User: The target is the crossover junction endonuclease MUS81: MTVSDVFSIQLMQVPQVTEEVALAVLDLYPTLLSLARAYSLLESDVAAQEEMLRTQSNNVVNAGASKNIFHLVWGN

The starting design is a 74-residue minibinder: EKNFLKEFKKLTEENEAKKFFSYLASKTIEGKKIAVEKFKELLKAAKENGEDEEIIEEIKLHLNFSEKLLKMAQ

This is the structural model for those sequences.
Amino acid sequence: MTVSDVFSIQLMQVPQVTEEVALAVLDLYPTLLSLARAYSLLESDVAAQEEMLRTQSNNVVNAGASKNIFHLVWGN
Amino acid sequence: EKNFLKEFKKLTEENEAKKFFSYLASKTIEGKKIAVEKFKELLKAAKENGEDEEIIEEIKLHLNFSEKLLKMAQ
Repeated sequence: MTVSDVFSIQLMQVPQVTEEVALAVLDLYPTLLSLARAYSLLESDVAAQEEMLRTQSNNVVNAGASKNIFHLVWGN
Repeated sequence: EKNFLKEFKKLTEENEAKKFFSYLASKTIEGKKIAVEKFKELLKAAKENGEDEEIIEEIKLHLNFSEKLLKMAQ
């Protein structure tokens, strides 16, 4: 079992996150720490944070999934 | 594979990793509660073993994520 396996299992419990969406996230951010650090660099810009994965994945991570991941990983 | 995986295997005996996987994937409230408790155990062990700050931070993020997933399911 790897860090990526743990990360992907948790991602797929997020609403609107399918296996395809989870794999797209892993292609961009191989660890939860790397994803969290990316959100941290956007500081308090919630709109940018919500759209981050959707934009970076060229909409493979849909808007709902992008927003849900942000709020469960980094946001409130 | 990084120190995180090594620490995970140290915290769990033989079949504990398989059990942890099943709790991580669980859709039930009880399974999600167990997953949270397992991450707490992992965090405690990593701190006691003096693991790198990045490893500890990674475990904290997974614990927080598991807690939010549990809260959402309740």

How does it sit?

Expert: Binder helix 4 supplies much of the interface, setting Phe65 among target Gln10, Leu11, Val14, Leu32, Leu72 and Val73. The other three helices meet the target between Met1 and Gln13. Every structure and binding effect described here is computed, not measured.

User: What does E1S/L5I/S26T/E58T do to the binder?

Expert: Binder Glu58 hydrogen-bonds to the backbone of target Leu32 and Leu33. Binder Leu5 touches target Met1, Ser26 grazes target Gln13, and Glu1 is free. Predicted binding is about unchanged, so the start remains the current lead. Thr58 loses the hydrogen bonds and Ile5 loses its contact, suggesting these are dispensable here.

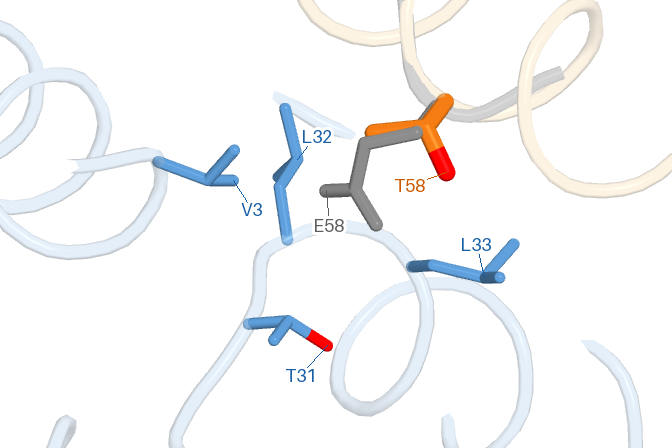
E58T beside target Leu32 and Leu33, with the old side chain gray, the new one orange and target residues blue. Dashes in these pictures mark polar contacts in a single prediction; the description keeps to bonds found in a majority of the models.

User: And L5A/F20W/F21I/E57R?

Expert: Binder Leu5, Phe20 and Phe21 surround target Met1, Phe21 also meets target Asp5 and Ile9, and Glu57 pairs with target Arg37. The variant is computed to be neutral and is set aside. That salt bridge disappears and packing around target Met1 thins, so neither seems decisive.

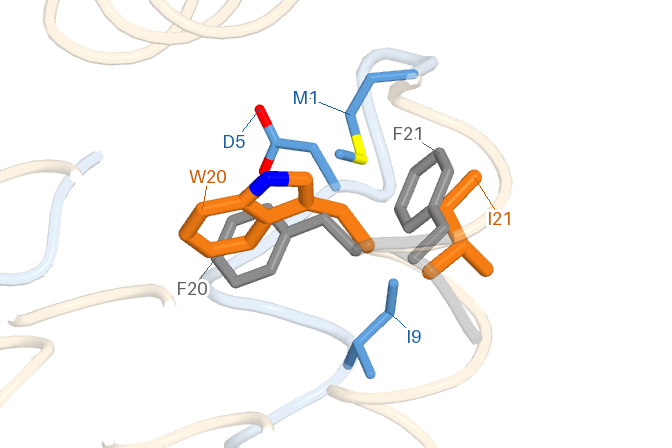
F21I and F20W near target Met1, Asp5 and Ile9.

User: What about F21W/F39V/F65Y/L69V?

Expert: Binder Phe21 covers target Ile9, while binder Phe39, Phe65 and Leu69 surround target Gln10. By the model, this variant is far less likely to bind. It cannot be placed reliably on the target, so contacts offer no explanation.

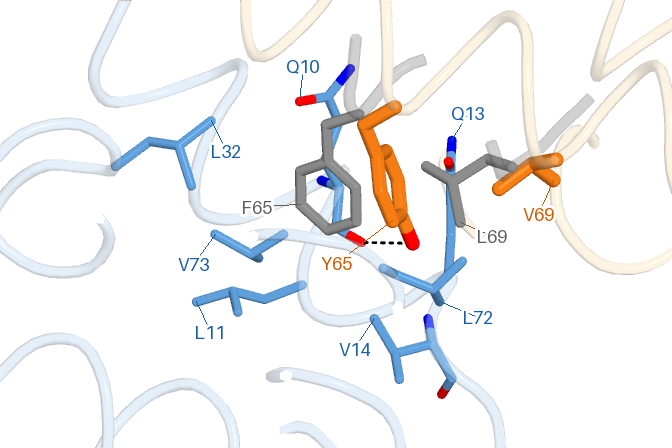
F65Y and L69V with target Gln10, Gln13 and Leu72.

User: How does L5N/I34K/H62A/N64R fare?

Expert: Binder His62 lies against target Val6, Phe7 and Leu32 and hydrogen-bonds to target Gln10. Binder Leu5 touches target Met1; Ile34 and Asn64 have no steady partners. These mutations are predicted to stabilize the complex, and the variant becomes the current lead. Ala62 keeps only a backbone hydrogen bond to target Gln10, but Arg64 rests on target Trp74 and bonds to the backbone of target Val73, Trp74 and Gly75. Arginine plausibly suits the exposed carbonyls at this helix end, though its contribution is not isolated.

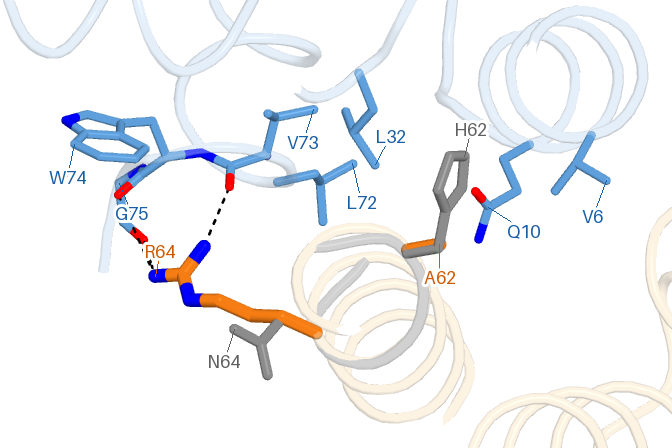
H62A and N64R with target Gln10, Val73, Trp74 and Gly75.

User: What does adding E1S/E16D/A17G/F21R do?

Expert: Binder Phe21 touches target Met1 and Ile9, Ala17 brushes target Met1, and both glutamates are free. The change is computed to be favorable, and all four mutations join the current lead. Arg21 keeps the packing and adds a salt bridge to target Asp5, while binder Thr12 gains a hydrogen bond to the target's Met1 backbone. Arginine probably fits because its greasy stem and charged tip match this mixed surface, although the other mutations may contribute.

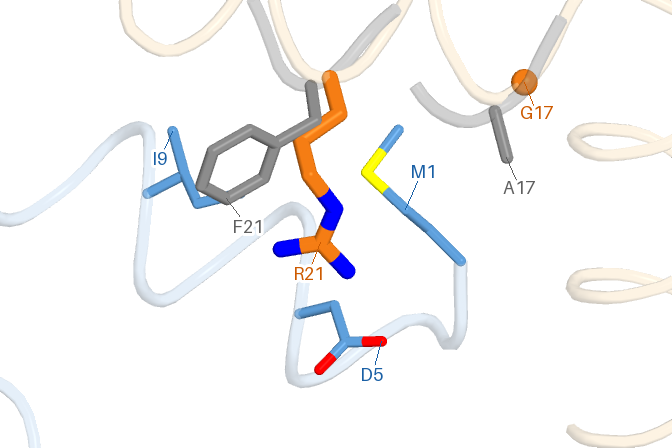
F21R and A17G beside target Met1, Asp5 and Ile9.

User: And N15E/F20L/R64K/F65M?

Expert: Binder Arg64 holds the backbone around target Trp74, Phe65 fills its pocket, Phe20 touches target Met1, and Asn15 is free. The model makes this variant less likely to bind than the current lead. Lys64 has no lasting contact, and Met65 misses target Leu11, Val14 and Leu72. Matching charge or hydrophobicity alone seems insufficient.

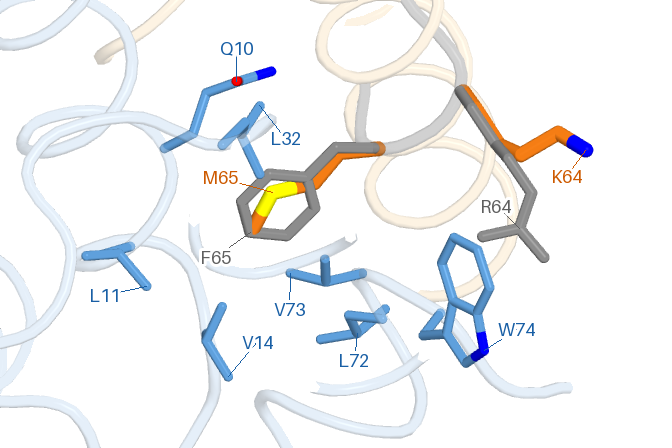
F65M and R64K with target Leu11, Val14, Leu72 and Trp74.

User: What happens with F4M/E13Q/E54I/F65Y?

Expert: Besides Phe65 in its pocket, binder Phe4 meets target Val3 and Thr31, Glu54 meets target Leu33, and Glu13 skims target Met1. The computed effect is unfavorable. Tyr65 bonds to the target's Gln10 backbone but loses target Leu11, and Met4 loses target Thr31. The new bond may not repay the lost packing.

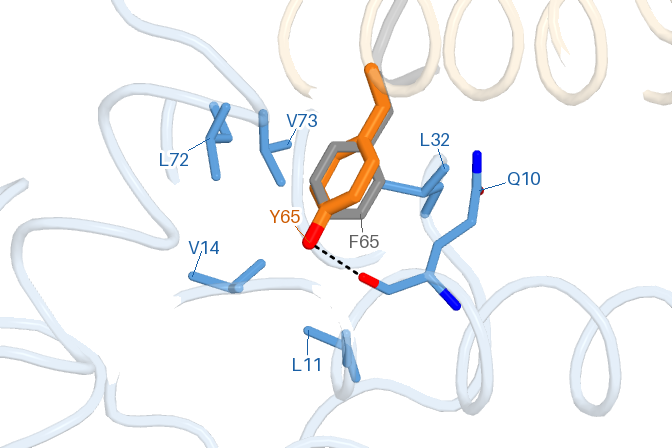
F65Y among target Gln10, Leu11, Val14 and Leu32.

User: How about K9W/T12L/E58I/L69T?

Expert: Binder Lys9 and Thr12 engage target Met1, Glu58 bonds to target Leu32 and Leu33, and Leu69 touches target Gln13. The set is predicted to destabilize the complex. Leu12 and Ile58 still make contact, but their side chains cannot hydrogen-bond, and binder Arg21 loses its salt bridge. These polar losses may add up.

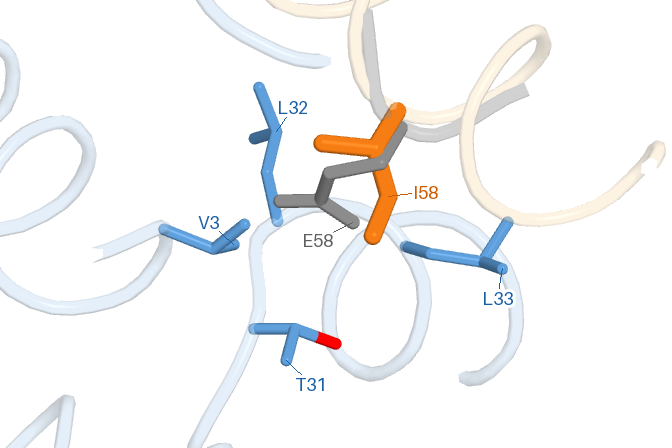
E58I beside target Val3, Thr31, Leu32 and Leu33.

User: What of F4R/R21H/E54L/F65L?

Expert: Binder Phe4 covers target Val3, Arg21 pairs with target Asp5, Glu54 touches target Leu33, and Phe65 reaches target Leu11 and Val14. Binding becomes less likely, by the model. Of those contacts, only the one at position 54 survives. Histidine is probably a poor stand-in for arginine's charge, and leucine too small for the pocket.

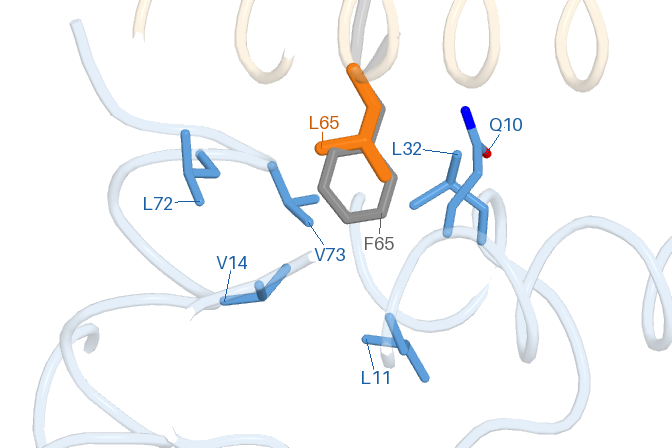
F65L among target Leu11, Val14, Leu72 and Val73.

User: And F8S/K9R/R64K/L69A?

Expert: Binder Phe8 lies across target Thr2, Val3 and Val6; binder Lys9, Arg64 and Leu69 meet target Met1, Trp74 and Gln13, respectively. This combination is computed to be unfavorable. Ser8, Lys64 and Ala69 make only glancing contact, which new backbone bonds near the target's N-terminus apparently cannot offset.

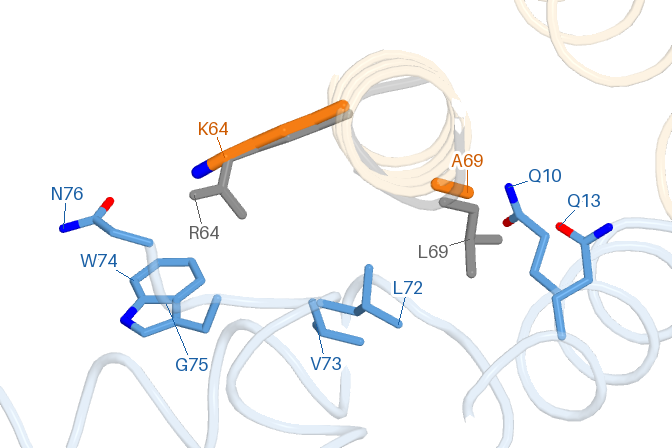
R64K and L69A with target Gln13, Leu72 and Trp74.

User: What does F4K/F20Y/L61E/K68L do?

Expert: Binder Leu61 sits on target Leu32, Leu33 and Ala36, and Lys68 bonds to the backbone of target His71 and Gly75. The phenylalanines touch target Val3 and Met1. The mutations are predicted to destabilize the complex greatly. Glu61 loses target Ala36, Leu68 loses the hydrogen bonds, and Lys4 disengages. Placing a carboxylate against leucines is probably costly too.

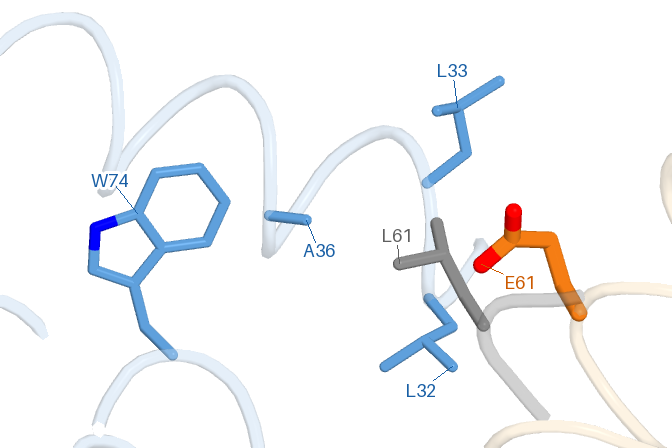
L61E beside target Leu32, Leu33 and Ala36.

User: How does T12V/K38L/F39L/A62H compare?

Expert: Binder Thr12 bonds to target Met1, Phe39 covers target Val6 and Gln10, Ala62 bonds to that glutamine, and Lys38 is free. The variant is less likely to bind, by the model. His62 regains its original contacts, but Val12 and Leu39 hardly reach the target. Those losses may outweigh the gain, or histidine may bring no benefit.

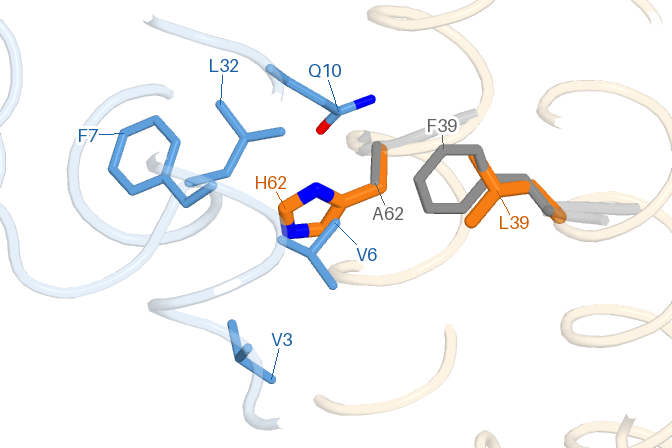
A62H and F39L near target Val6, Phe7 and Gln10.

User: And R21Y/F39Y/E58R/L61I?

Expert: Binder Arg21 pairs with target Asp5, Phe39 meets target Val6, and Glu58 and Leu61 engage target Leu32 and Leu33. The result is computed to be strongly unfavorable. Tyr21 lacks the salt bridge, Arg58 lacks the backbone bonds, and Tyr39 loses contact. Unchanged binder Phe8 also loses its packing, suggesting widespread disruption.

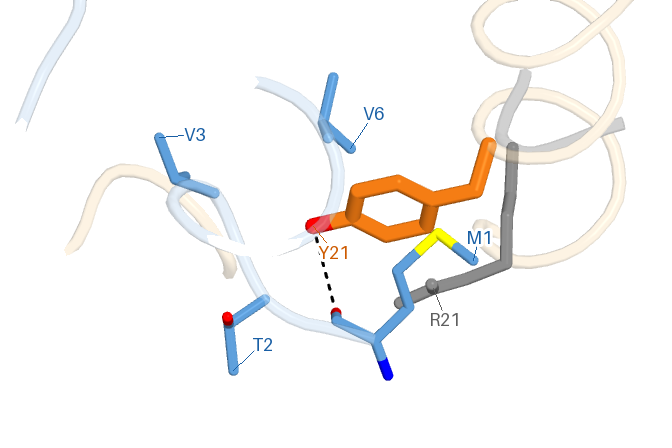
R21Y near target Met1 and Val6, with the old binder laid onto the new pose.

User: What about K9E/L24S/S26T/A62S?

Expert: Binder Leu24 spans target Met1, Val6, Ile9 and Gln10; binder Lys9, Ser26 and Ala62 adjoin target Met1, Gln13 and Gln10, respectively. The prediction is a less stable complex. Ser24 only grazes target Ile9 and Gln13 while the other mutated positions keep their contacts, making leucine's lost bulk the likeliest cause.

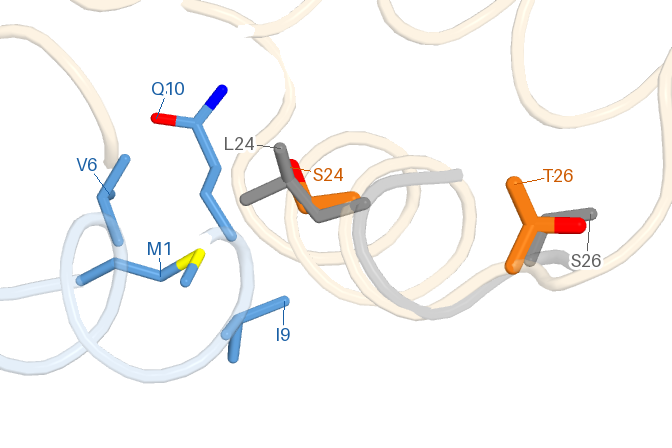
L24S and S26T with target Met1, Val6, Ile9 and Gln10.

User: How does F8M/E57D/E58A/R64Y fare?

Expert: Binder Phe8 reaches target Val6, Glu57 brushes target Leu33, and Glu58 and Arg64 both bond to target backbone. By the model, binding is much less likely. Met8 loses target Val6, Asp57 is free, and neither Ala58 nor Tyr64 keeps those bonds. Releasing both backbone sites together may explain the large drop.

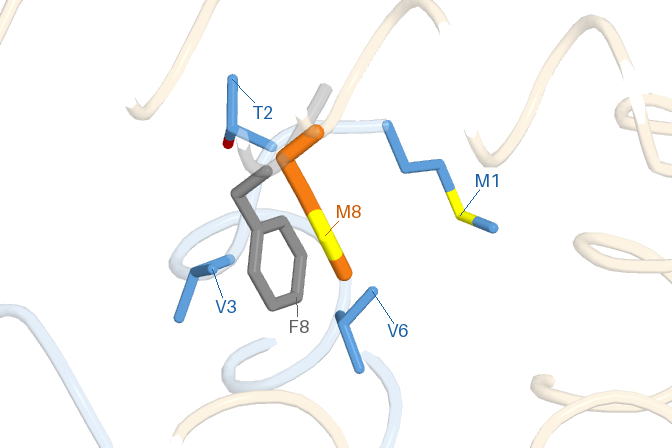
F8M beside target Thr2, Val3 and Val6.

User: And T12V/F20L/F39L/F65M?

Expert: Binder Thr12 and Phe20 hold target Met1, while Phe39 and Phe65 flank target Gln10. These mutations are predicted to destabilize the complex. The binder shifts, with Val12, Leu20 and Leu39 out of steady contact and Met65 touching less of the pocket. The aromatic rings may help seat it.

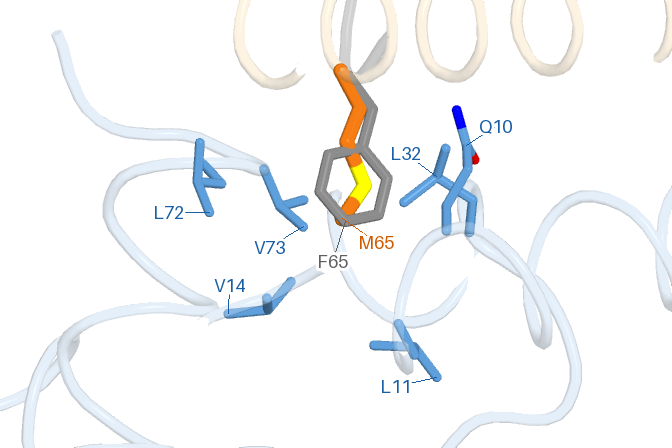
F65M among target Gln10, Leu32, Leu72 and Val73.

User: What happens with F4L/G17Q/L24F/E58F?

Expert: Binder Phe4 meets target Val3, Gly17 and Leu24 adjoin target Met1, and Glu58 bonds to target Leu32 and Leu33. The computed effect is highly unfavorable. Gln17 and Phe24 gain hydrogen bonds, but Phe58 touches only target Val3, and binder Phe39 and Phe65 each lose some packing. The added rings may disturb the fit.

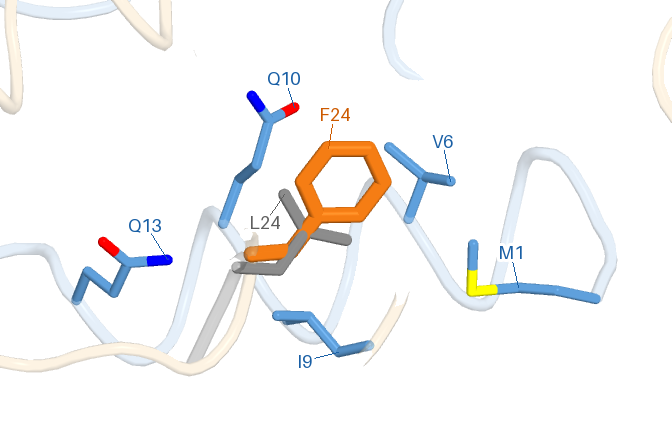
L24F near target Met1, Val6, Ile9 and Gln13.

User: How about F4I/R21I/E58L/A62H?

Expert: Binder Phe4 and Glu58 share target Val3 and Thr31, Arg21 reaches target Asp5 and Ile9, and Ala62 bonds to target Gln10. The model rates this variant less likely to bind. His62 adds packing, but Ile4 loosens, Ile21 keeps only target Met1, and Leu58 loses the backbone bonds. Extra packing apparently cannot cover these losses.

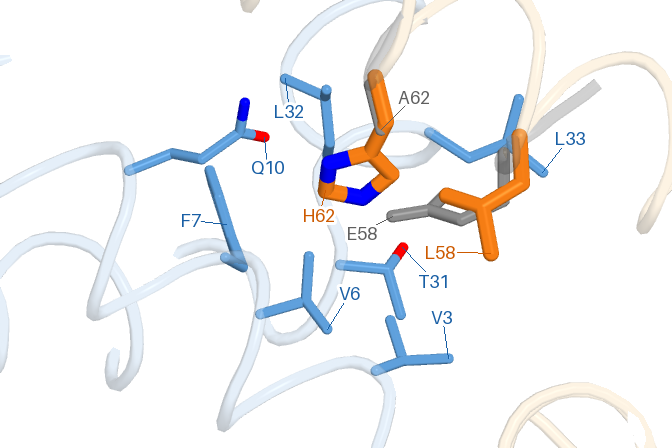
E58L and A62H with target Phe7, Gln10, Leu32 and Leu33.

User: And R21A/F39M/L61Y/F65H?

Expert: Binder Arg21 pairs with target Asp5, Phe39 covers target Val6, and Leu61 and Phe65 share target Leu32. A large destabilization is predicted. Ala21 loses the salt bridge, Met39 makes only faint contact, Tyr61 leaves target Leu32, and His65 misses target Gln10, Leu11 and Val14. A smaller, polar ring probably suits that pocket poorly, though all four mutations could matter.

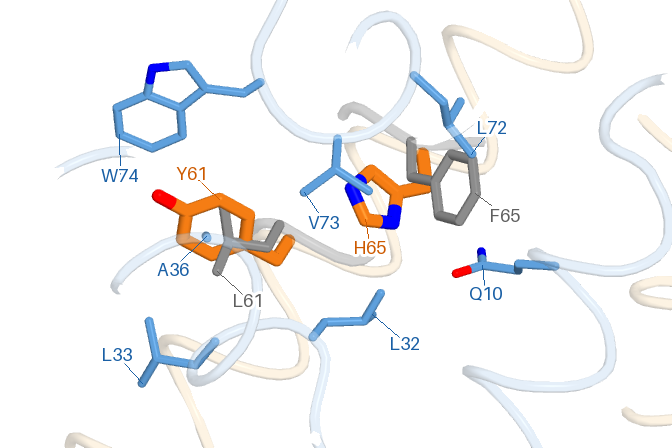
F65H and L61Y among target Leu32, Leu33, Ala36 and Leu72.

User: Which design comes out best?

Expert: The one carrying E1S/L5N/E16D/A17G/F21R/I34K/H62A/N64R. By the model, it is far more likely to bind than the start, and its interface is confidently predicted.

Its sequence is: SKNFNKEFKKLTEENDGKKFRSYLASKTIEGKKKAVEKFKELLKAAKENGEDEEIIEEIKLALRFSEKLLKMAQ

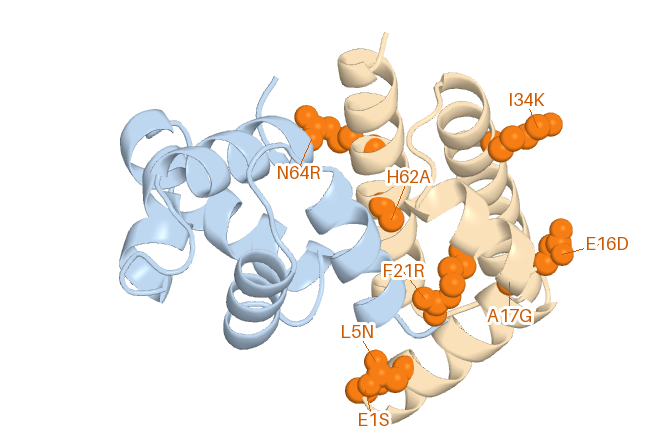
The final complex, with the target pale blue, the binder pale orange and side chains that differ from the start as orange spheres.

User: What does this target want from a binder?

Expert: The mutations come in groups, so individual roles are inferred. The predictions favor a hydrophobic center: binder Phe65 in the pocket lined by target Leu11, Val14 and Leu72, Leu61 on target Leu32 and Leu33, Phe4 on target Val3, and binder Phe8, Leu24 and Phe39 around target Val6.

Around it, they favor long polar side chains: binder Arg21 for target Asp5, and binder Arg64 and Lys68 for the backbone near the target's C-terminus. Binder Glu58 also looks worth keeping, although threonine is tolerated in the starting design, and alanine suffices at binder position 62.

They disfavor variants that shrink the hydrophobic anchors, put charged or polar groups in their place, or replace either arginine, even with lysine at binder position 64.